Mutating an antibody Fv against a plant dynein light chain

The surface this antibody covered on its target, a dynein light chain from Pentapetalae, was mostly helical, with loops at its edges. It mixed charged arginines and glutamates with histidine, methionine, valine and tyrosine side chains. All structures, and the direction of every change in binding, came from computation and were not checked by experiment.

Target sequence: MEKKKKGHLSEKEKPVMQDDRIHQRSKGRTQDQSPKEELLRLAATAVSCNIRLRSSDMPVHMQERALRCTRSFLDSSSPNLRPNNTHLARALKKEFDSVYGPAWHCVVGKSFGSFVTHSPGGFLYFSLDSLSVLLFQTVVQLVTEPTRS

Starting Fv: VH: EVQLQESGPSLVKPSQTLSLTCSVTGDSDDMEDWSWIRKFPGNKLEYMGYIFFDGFAVYHPSLKSRISITRDTSKNQHYLQLSSVTTEDTATYYCANIPQGYWGEGTLVTVSA VL: DIVLTQSPATLSVTPGDSVSLSCRASQSQGNFLHWYQQKSHESPRLLIKYTRQRQSGIPSRFSGSGSGTDFTLSINSVETEDFGMYFCQQSFTSPFTFGGGTKLEIK

A model of the two together, with the target as the first chain:
């Protein structure tokens, strides 16, 4: 199932890894420690939050926030009530809009297909128990509305 | 609105631990993160680290062995400790919520024998 | 570490001029580039976040543009209160870093 990903990739297994952020991991001995250390920290966060990371194109600190926000939201819910999926999605979208600027979108559900276009660095897909969470950003385009009155 | 204020000693001797407090007043979000930044003589800014709302802290790698950022949510305060200081740690220290753009007034700390 | 190189180091202008401040990154930053203003004896003030998103309360004469490694802060019709230091900051790669600054001063 799993291929151990080595740091310095020649793009054989990840053709979409043209992002400079991804290119920096596993560059020789002197550079491996910083990106590897961040990824290990993220993995530990995922374990502590009981979350499985599925796919990402997002800076590690933002992934950390998403996982911790999700855990906090779920832990603050009544133990006798299942959280509403829309409430979790709204909470994540609202937090990411506030912290990182619009426009973020979030889908929460047990089973869904999806295909989205997102801003570079603005994509995260993860799961917790039977729930899947899709969080992504699109570019906010300012539109000058024609004068109408 | 949200106001931040740094407090602590203005003079610290080499090899001692620098300890600063950031006090937050006003309407703050319970999911906010809090950062420490310092400005050296000559206008060089360094992002030292931050603490998530749940107490998890992330540090600049060059400071990791001697920095600690903690919080006390009941007092609405967060703390910076920097151990084994040298004269090169002389700077103005700021606490901030970077995404919301809130910054404290800054406090100058001089490390001198 | 990501190096942010700001140019020019000093920019001398007359109020009413329009100016552009440059920030060049040693690696691509996507849109994770922010601009601050700092006047003497004041704290940094966030102007633009995520390349082009103006912070609430910032005058519309400030705008940001760019992508990847080349970023620009533009000030249309500089006002007297705009003189001071300007810093760019990246939040793409840990550790986060600041540029060396551009001083905007009266001619």
């Amino acid at each position: 199932m799993e291929k151990k990903k080595k740091g310095h990739l020649s793009e054989k297994e990840k053709p979409v890894m043209q992002d400079d952020r991804i290119h920096q991991r596993s560059k020789g001995r002197t550079q491996d420690q910083s990106p590897k250390e961040e990824l290990l920290r993220l993995a530990a966060t995922a374990v502590s939050c009981n979350i499985r990371l599925r796919s990402s194109d997002m800076p590690v600190h933002m992934q950390e926030r998403a996982l911790r926000c999700t855990r906090s939201f779920l832990d603050s819910s009544s133990p006798n009530l299942r959280p509403n999926n829309t409430h979790l999605a709204r909470a994540l979208k609202k937090e990411f809009d506030s912290v990182y600027g619009p426009a973020w979108h979030c889908v929460v559900g047990k089973s869904f297909g999806s295909f989205v276009t997102h801003s570079p660095g603005g994509f995260l897909y993860f799961s917790l128990d039977s729930l899947s969470v899709l969080l992504f950003q699109t570019v906010v385009q300012l539109v000058t509305e024609p004068t109408r009155s | 609105e949200v106001q931040l204020q740094e407090s602590g000693p203005s003079l610290v001797k080499p090899s001692q631990t620098l300890s600063l407090t950031c006090s937050v007043t006003g309407d703050s979000d319970d999911m906010e993160d809090w950062s420490w930044i310092r400005k050296f003589p000559g206008n060089k800014l360094e992002y030292m680290g931050y603490i998530f709302f749940d107490g998890f802290a992330v540090y600049h790698p060059s400071l990791k062995s001697r920095i600690s950022i903690t919080r006390d949510t009941s007092k609405n305060q967060h703390y910076l400790q920097l151990s084994s200081v040298t004269t090169e740690d002389t700077a103005t220290y700021y606490c901030a919520n970077i995404p919301q753009g809130y910054w404290g007034e800054g406090t100058l700390v001089t490390v001198s024998a | 570490d990501i190096v942010l190189t700001q140019s020019p180091a000093t920019l001398s202008v007359t109020p009413g001029d329009s100016v552009s401040l440059s920030c060049r990154a040693s690696q691509s930053q996507g849109n994770f580039l922010h601009w601050y203003q700092q006047k003497s004896h004041e704290s940094p003030r966030l102007l633009i976040k995520y390349t082009r998103q103006r912070q609430s309360g910032i005058p519309s004469r400030f705008s940001g543009s760019g992508s990847g490694t080349d970023f620009t802060l533009s000030i249309n019709s500089v006002e007297t209160e705009d003189f001071g230091m300007y810093f760019c900051q990246q939040s793409f790669t840990s550790p986060f870093t600041f540029g060396g600054g551009t001083k905007l001063e009266i001619k």

Numbering runs sequentially along each chain, not by an antibody scheme, and "heavy" and "light" always mean the antibody's chains. Each design was made from, and compared with, the best one so far, called the reference.

1. Light Asn31→Gly was predicted to be neutral. The CDR-L1 asparagine had only grazed target Gln137, and the glycine made no lasting contact, although the Fv shifted. There was apparently little to lose, and the starting Fv remained the reference.

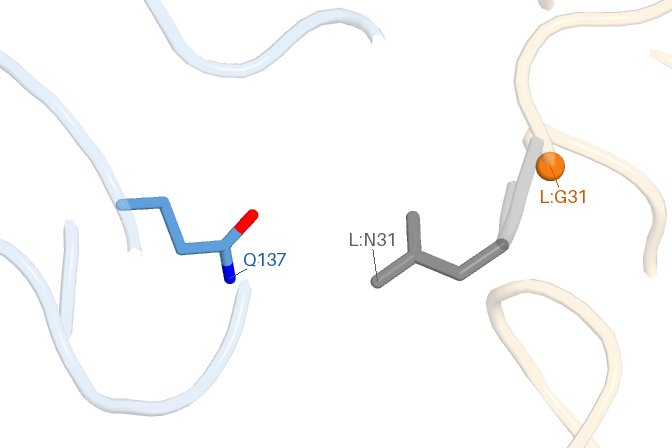
Light Asn31→Gly near target Gln137, with the old side chain in gray, the new one in orange and target residues in blue. Dashes in these pictures mark polar contacts in a single prediction; some don't hold up in repeat predictions, and the text doesn't count them.

2. Heavy Phe56→Trp was predicted to destabilize the complex severely and was dropped. In CDR-H2, the phenylalanine had rested against target Arg41 and Arg68, whose long side chains and flat charged ends suit an aromatic ring. With tryptophan, the Fv could not be placed reliably. The larger ring may not have fitted beside the arginines.

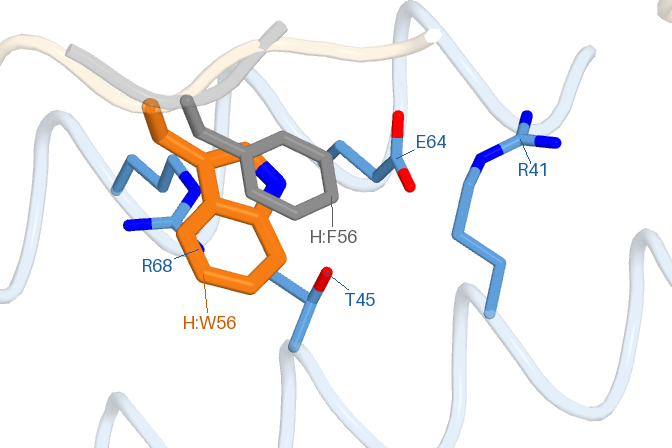
Heavy Phe56→Trp with target Arg41, Thr45, Glu64 and Arg68.

3. For heavy Asp33→Asn + heavy Phe52→Val + heavy Phe56→Trp, the prediction was strongly deleterious, so the reference stood. Heavy Asp33 in CDR-H1 had formed a salt bridge with target Arg65, while heavy Phe52 in CDR-H2 had lain against target Glu64, Arg65 and Arg68. No trustworthy arrangement emerged for the mutant. Losing a charge and a ring could both have hurt, but the tryptophan had already been very damaging alone, leaving their cost unknown.

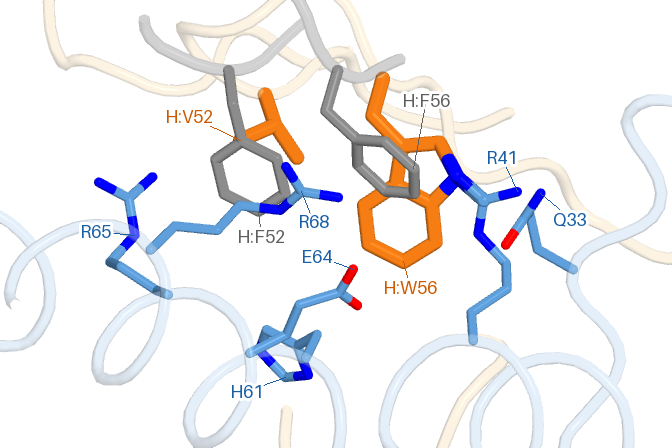
Heavy Phe56→Trp + heavy Phe52→Val with target Gln33, Arg41, His61, Glu64, Arg65 and Arg68.

4. Heavy Pro99→Phe was predicted to stabilize the complex greatly, and this design became the reference. The CDR-H3 proline had touched only target Val99, whereas phenylalanine reached target His61, Val99 and Tyr100. A large ring probably covered this aromatic and nonpolar patch more fully. The Fv also shifted, bringing heavy Met31 against target Glu95 and taking light Tyr50 off target Tyr100.

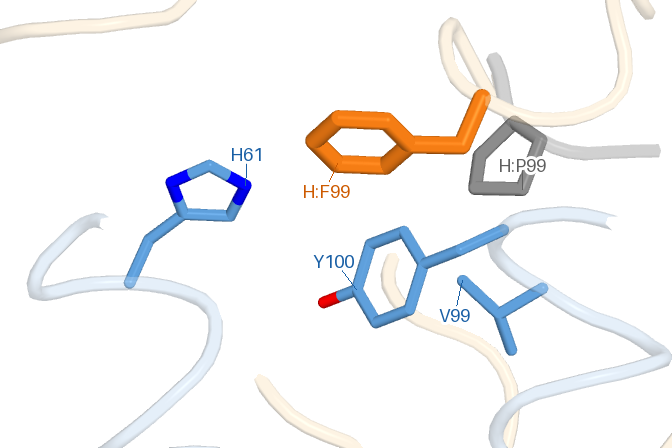
Heavy Pro99→Phe with target His61, Val99 and Tyr100.

5. Heavy Met31→Phe left predicted binding essentially unchanged and was not adopted. Either side chain at this CDR-H1 position sat against target Cys69 and Glu95, and a backbone hydrogen bond to target Arg65 persisted. Light Tyr50 regained target Tyr100, but the ring seemed only to repeat the methionine's job.

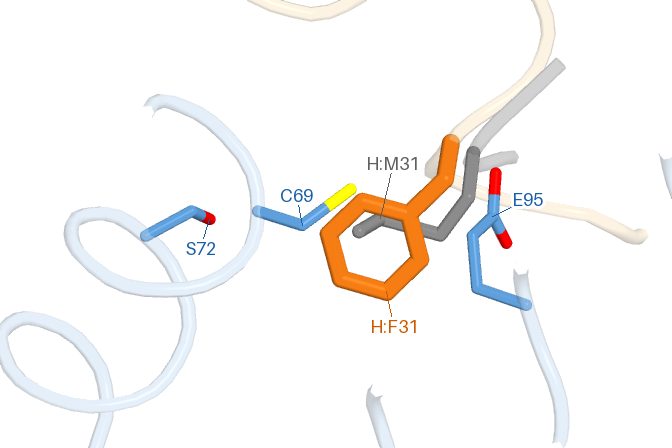
Heavy Met31→Phe with target Cys69, Ser72 and Glu95.

6. Together, heavy Met31→Phe + light Gln53→Arg + light Phe92→Ser were predicted to be beneficial, and all three were carried forward. Heavy Phe31 kept the contacts with target Cys69 and Glu95 but lacked the hydrogen bond to Arg65. In CDR-L2, light Arg53 brushed target Tyr100, Gly101 and Pro102, where the reference's glutamine had no stable contact. Light residue 92 in CDR-L3 skimmed target Pro59 both before and after. As the Fv shifted, light Tyr50 met target Tyr100 and light Ser91 gained a backbone hydrogen bond to target His61. Since the heavy mutation had been neutral alone, one or both light mutations probably mattered, but neither could be singled out.

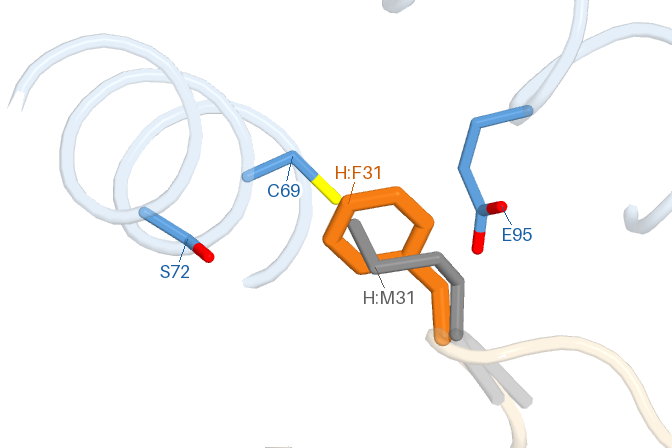
Heavy Met31→Phe beside target Cys69, Ser72 and Glu95.

7. The prediction for light Pro95→Asn was neutral, and the reference was kept. This CDR-L3 position traded a faint contact with target Ser34 for an equally faint one with target Gln33. The Fv sat differently on the target, yet neither residue appeared to contribute much directly.

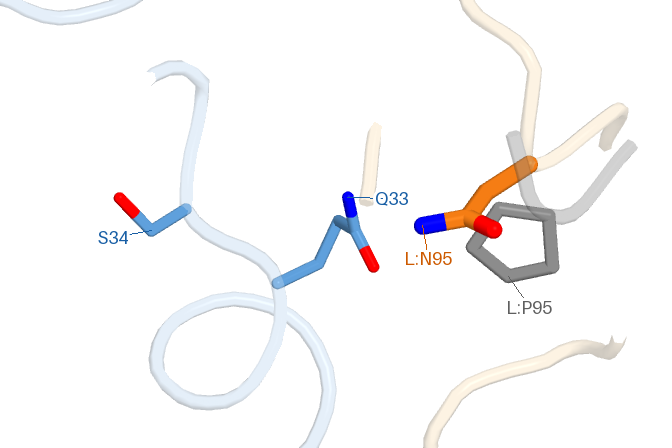
Light Pro95→Asn with target Gln33 and Ser34.

8. Heavy Phe53→Thr + heavy Asp54→Gly + light Ser94→Tyr was predicted to be highly deleterious and was discarded. In CDR-H2, heavy Phe53 had covered target Arg68, Cys69 and Ser72, and heavy Asp54 had formed a salt bridge with that arginine. Light Ser94 in CDR-L3 had nestled against target Glu38, with backbone and side-chain hydrogen bonds. The mutant gave no dependable model of the complex. The lost ring, the lost charge or crowding by the tyrosine could each have been responsible.

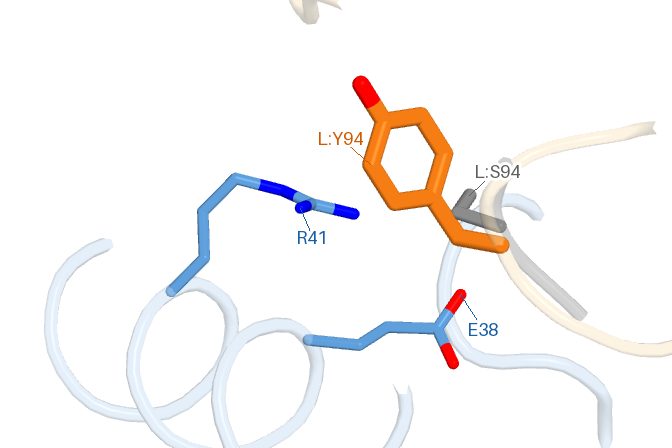
Light Ser94→Tyr, overlaid on the reference's placement, with target Glu38 and Arg41.

9. With heavy Gln100→Lys, the complex was predicted to be more stable, making this the new reference. The CDR-H3 glutamine had hydrogen-bonded to the backbone of target Ser98. Lysine also bonded to that serine and additionally lay along target Ser98 and Val99, so its long hydrocarbon stem may have supplied the gain. The accompanying shift separated heavy Phe56 from target Glu64 and broke the bond between light Ser91 and target His61.

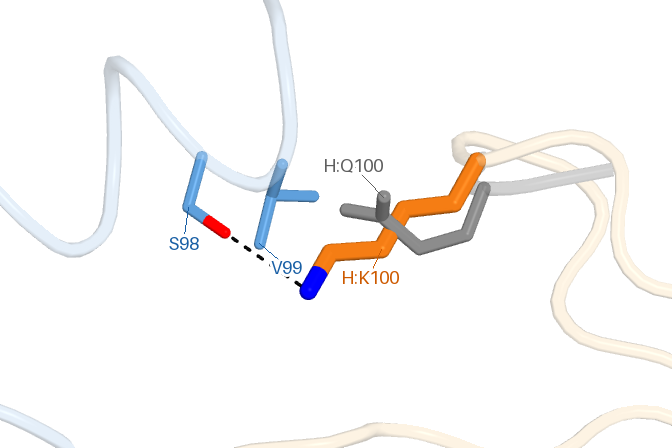
Heavy Gln100→Lys with target Ser98 and Val99.

10. Heavy Asp30→Glu + heavy Asp54→Glu + light Gln29→Val was predicted to destabilize the complex and was set aside. Heavy residue 30 in CDR-H1 and light residue 29 in CDR-L1 had no persistent target contact in either form. Heavy Glu54 preserved the salt bridge to target Arg68 and also leaned against it. These contacts did not explain the loss.

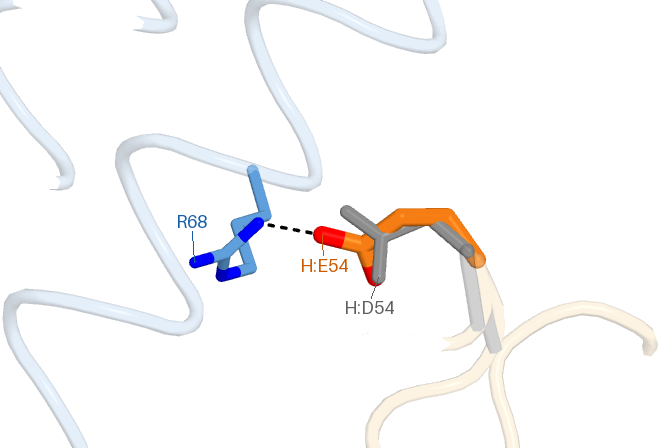
Heavy Asp54→Glu with target Arg68.

11. Light Ser91→Asp came out neutral in the prediction, so serine stayed. That CDR-L3 serine had only glanced off target Pro59 and His61, while aspartate settled against the histidine and made a backbone hydrogen bond to it. The cost of partly burying a charge may have cancelled the added contact.

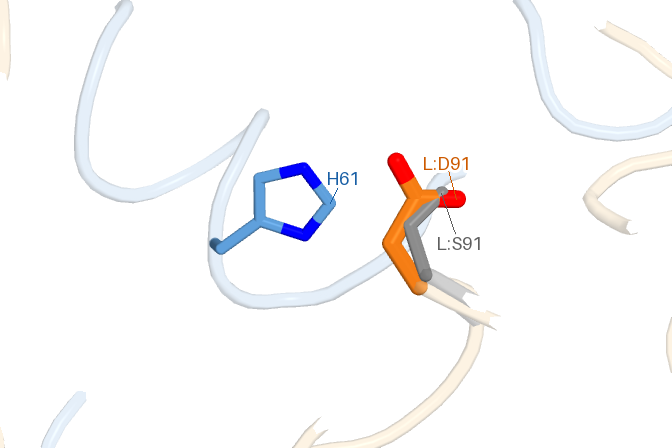
Light Ser91→Asp with target His61.

12. On its own, heavy Asp30→Glu was predicted to be neutral and was not retained. Neither acid engaged the target consistently. This suggested that the loss in design 10 involved heavy Asp54→Glu, light Gln29→Val or the combination of mutations.

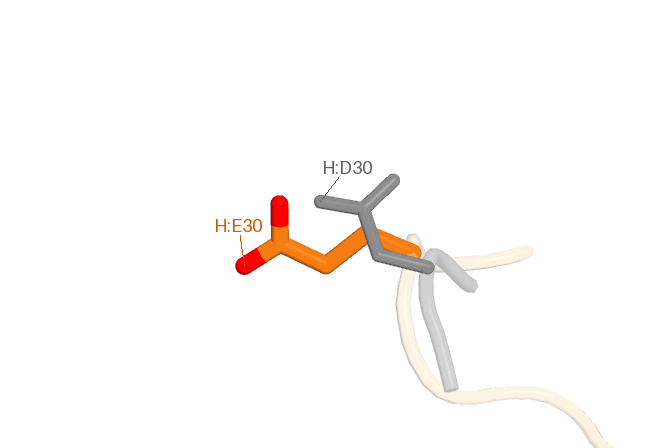
Heavy Asp30→Glu, with no target residue near enough to be drawn.

13. Light Phe96→Thr was predicted to destabilize the complex sharply, and phenylalanine was kept. The CDR-L3 ring had rested on target His61, with which threonine made no sustained contact. A short polar side chain probably could not reach the histidine or replace the packing of one ring on another.

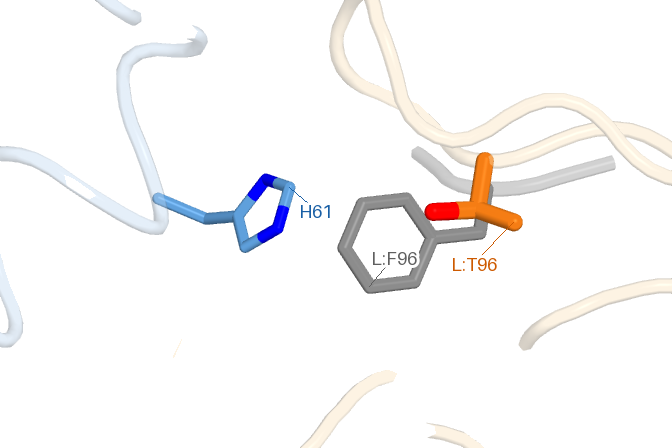
Light Phe96→Thr with target His61.

14. Heavy Lys100→Asp + light Tyr50→Phe + light Thr93→Gly was predicted to be deleterious, leaving the reference in place. The shorter aspartate lost lysine's hydrogen bond and scarcely reached target Ser98 and Val99. Light Phe50 in CDR-L2 still lay against target Tyr100, and light residue 93 in CDR-L3 remained marginal to target Glu38. The Fv shifted, and light Ser94 lost a hydrogen bond to that glutamate. Removing the lysine was a plausible cause given design 9, but it was not isolated here.

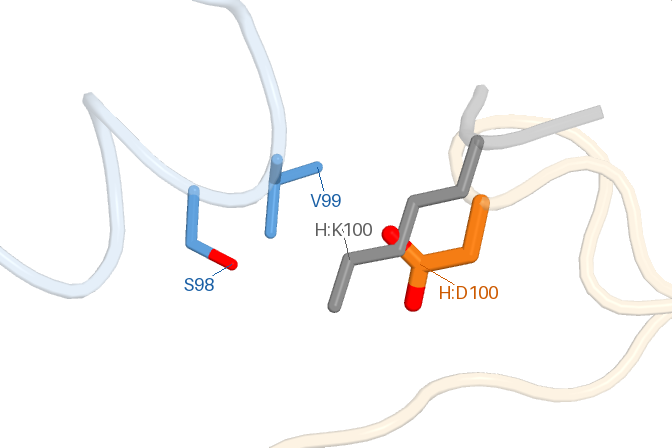
Heavy Lys100→Asp with target Ser98 and Val99.

The best overall was design 9, which had a confidently modelled interface and was predicted to bind far better than the start. It carried heavy Met31→Phe + heavy Pro99→Phe + heavy Gln100→Lys + light Gln53→Arg + light Phe92→Ser.

Final Fv: VH: EVQLQESGPSLVKPSQTLSLTCSVTGDSDDFEDWSWIRKFPGNKLEYMGYIFFDGFAVYHPSLKSRISITRDTSKNQHYLQLSSVTTEDTATYYCANIFKGYWGEGTLVTVSA VL: DIVLTQSPATLSVTPGDSVSLSCRASQSQGNFLHWYQQKSHESPRLLIKYTRRRQSGIPSRFSGSGSGTDFTLSINSVETEDFGMYFCQQSSTSPFTFGGGTKLEIK

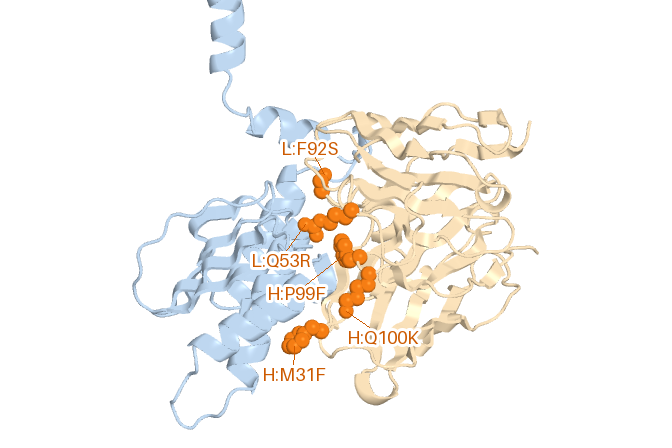
The whole final complex, with the target in pale blue, the Fv in pale orange and side chains that differ from the start as orange spheres.

Against this target, the predictions favored aromatic rings around target His61: light Phe96, and heavy Phe99, which also reached target Val99 and Tyr100. Next to these, they favored the long, hydrogen-bonding heavy Lys100 along target Ser98 and Val99. The best design met target Arg41, Arg65 and Arg68 with rings and acids (heavy Phe52, Phe53, Phe56, Asp33 and Asp54), and target Glu38 with the small, polar light Ser94. Of that group, only heavy Phe56 was tested alone. Light Arg53, finally hydrogen-bonded to the backbone of target Pro102, was likewise favored only as part of a set.

The predictions argued most clearly against tryptophan at heavy 56 and a small polar residue such as threonine at light 96. They also disfavored combinations that stripped rings and acids from around the target's arginines, while single mutations at positions with little target contact offered no predicted gain.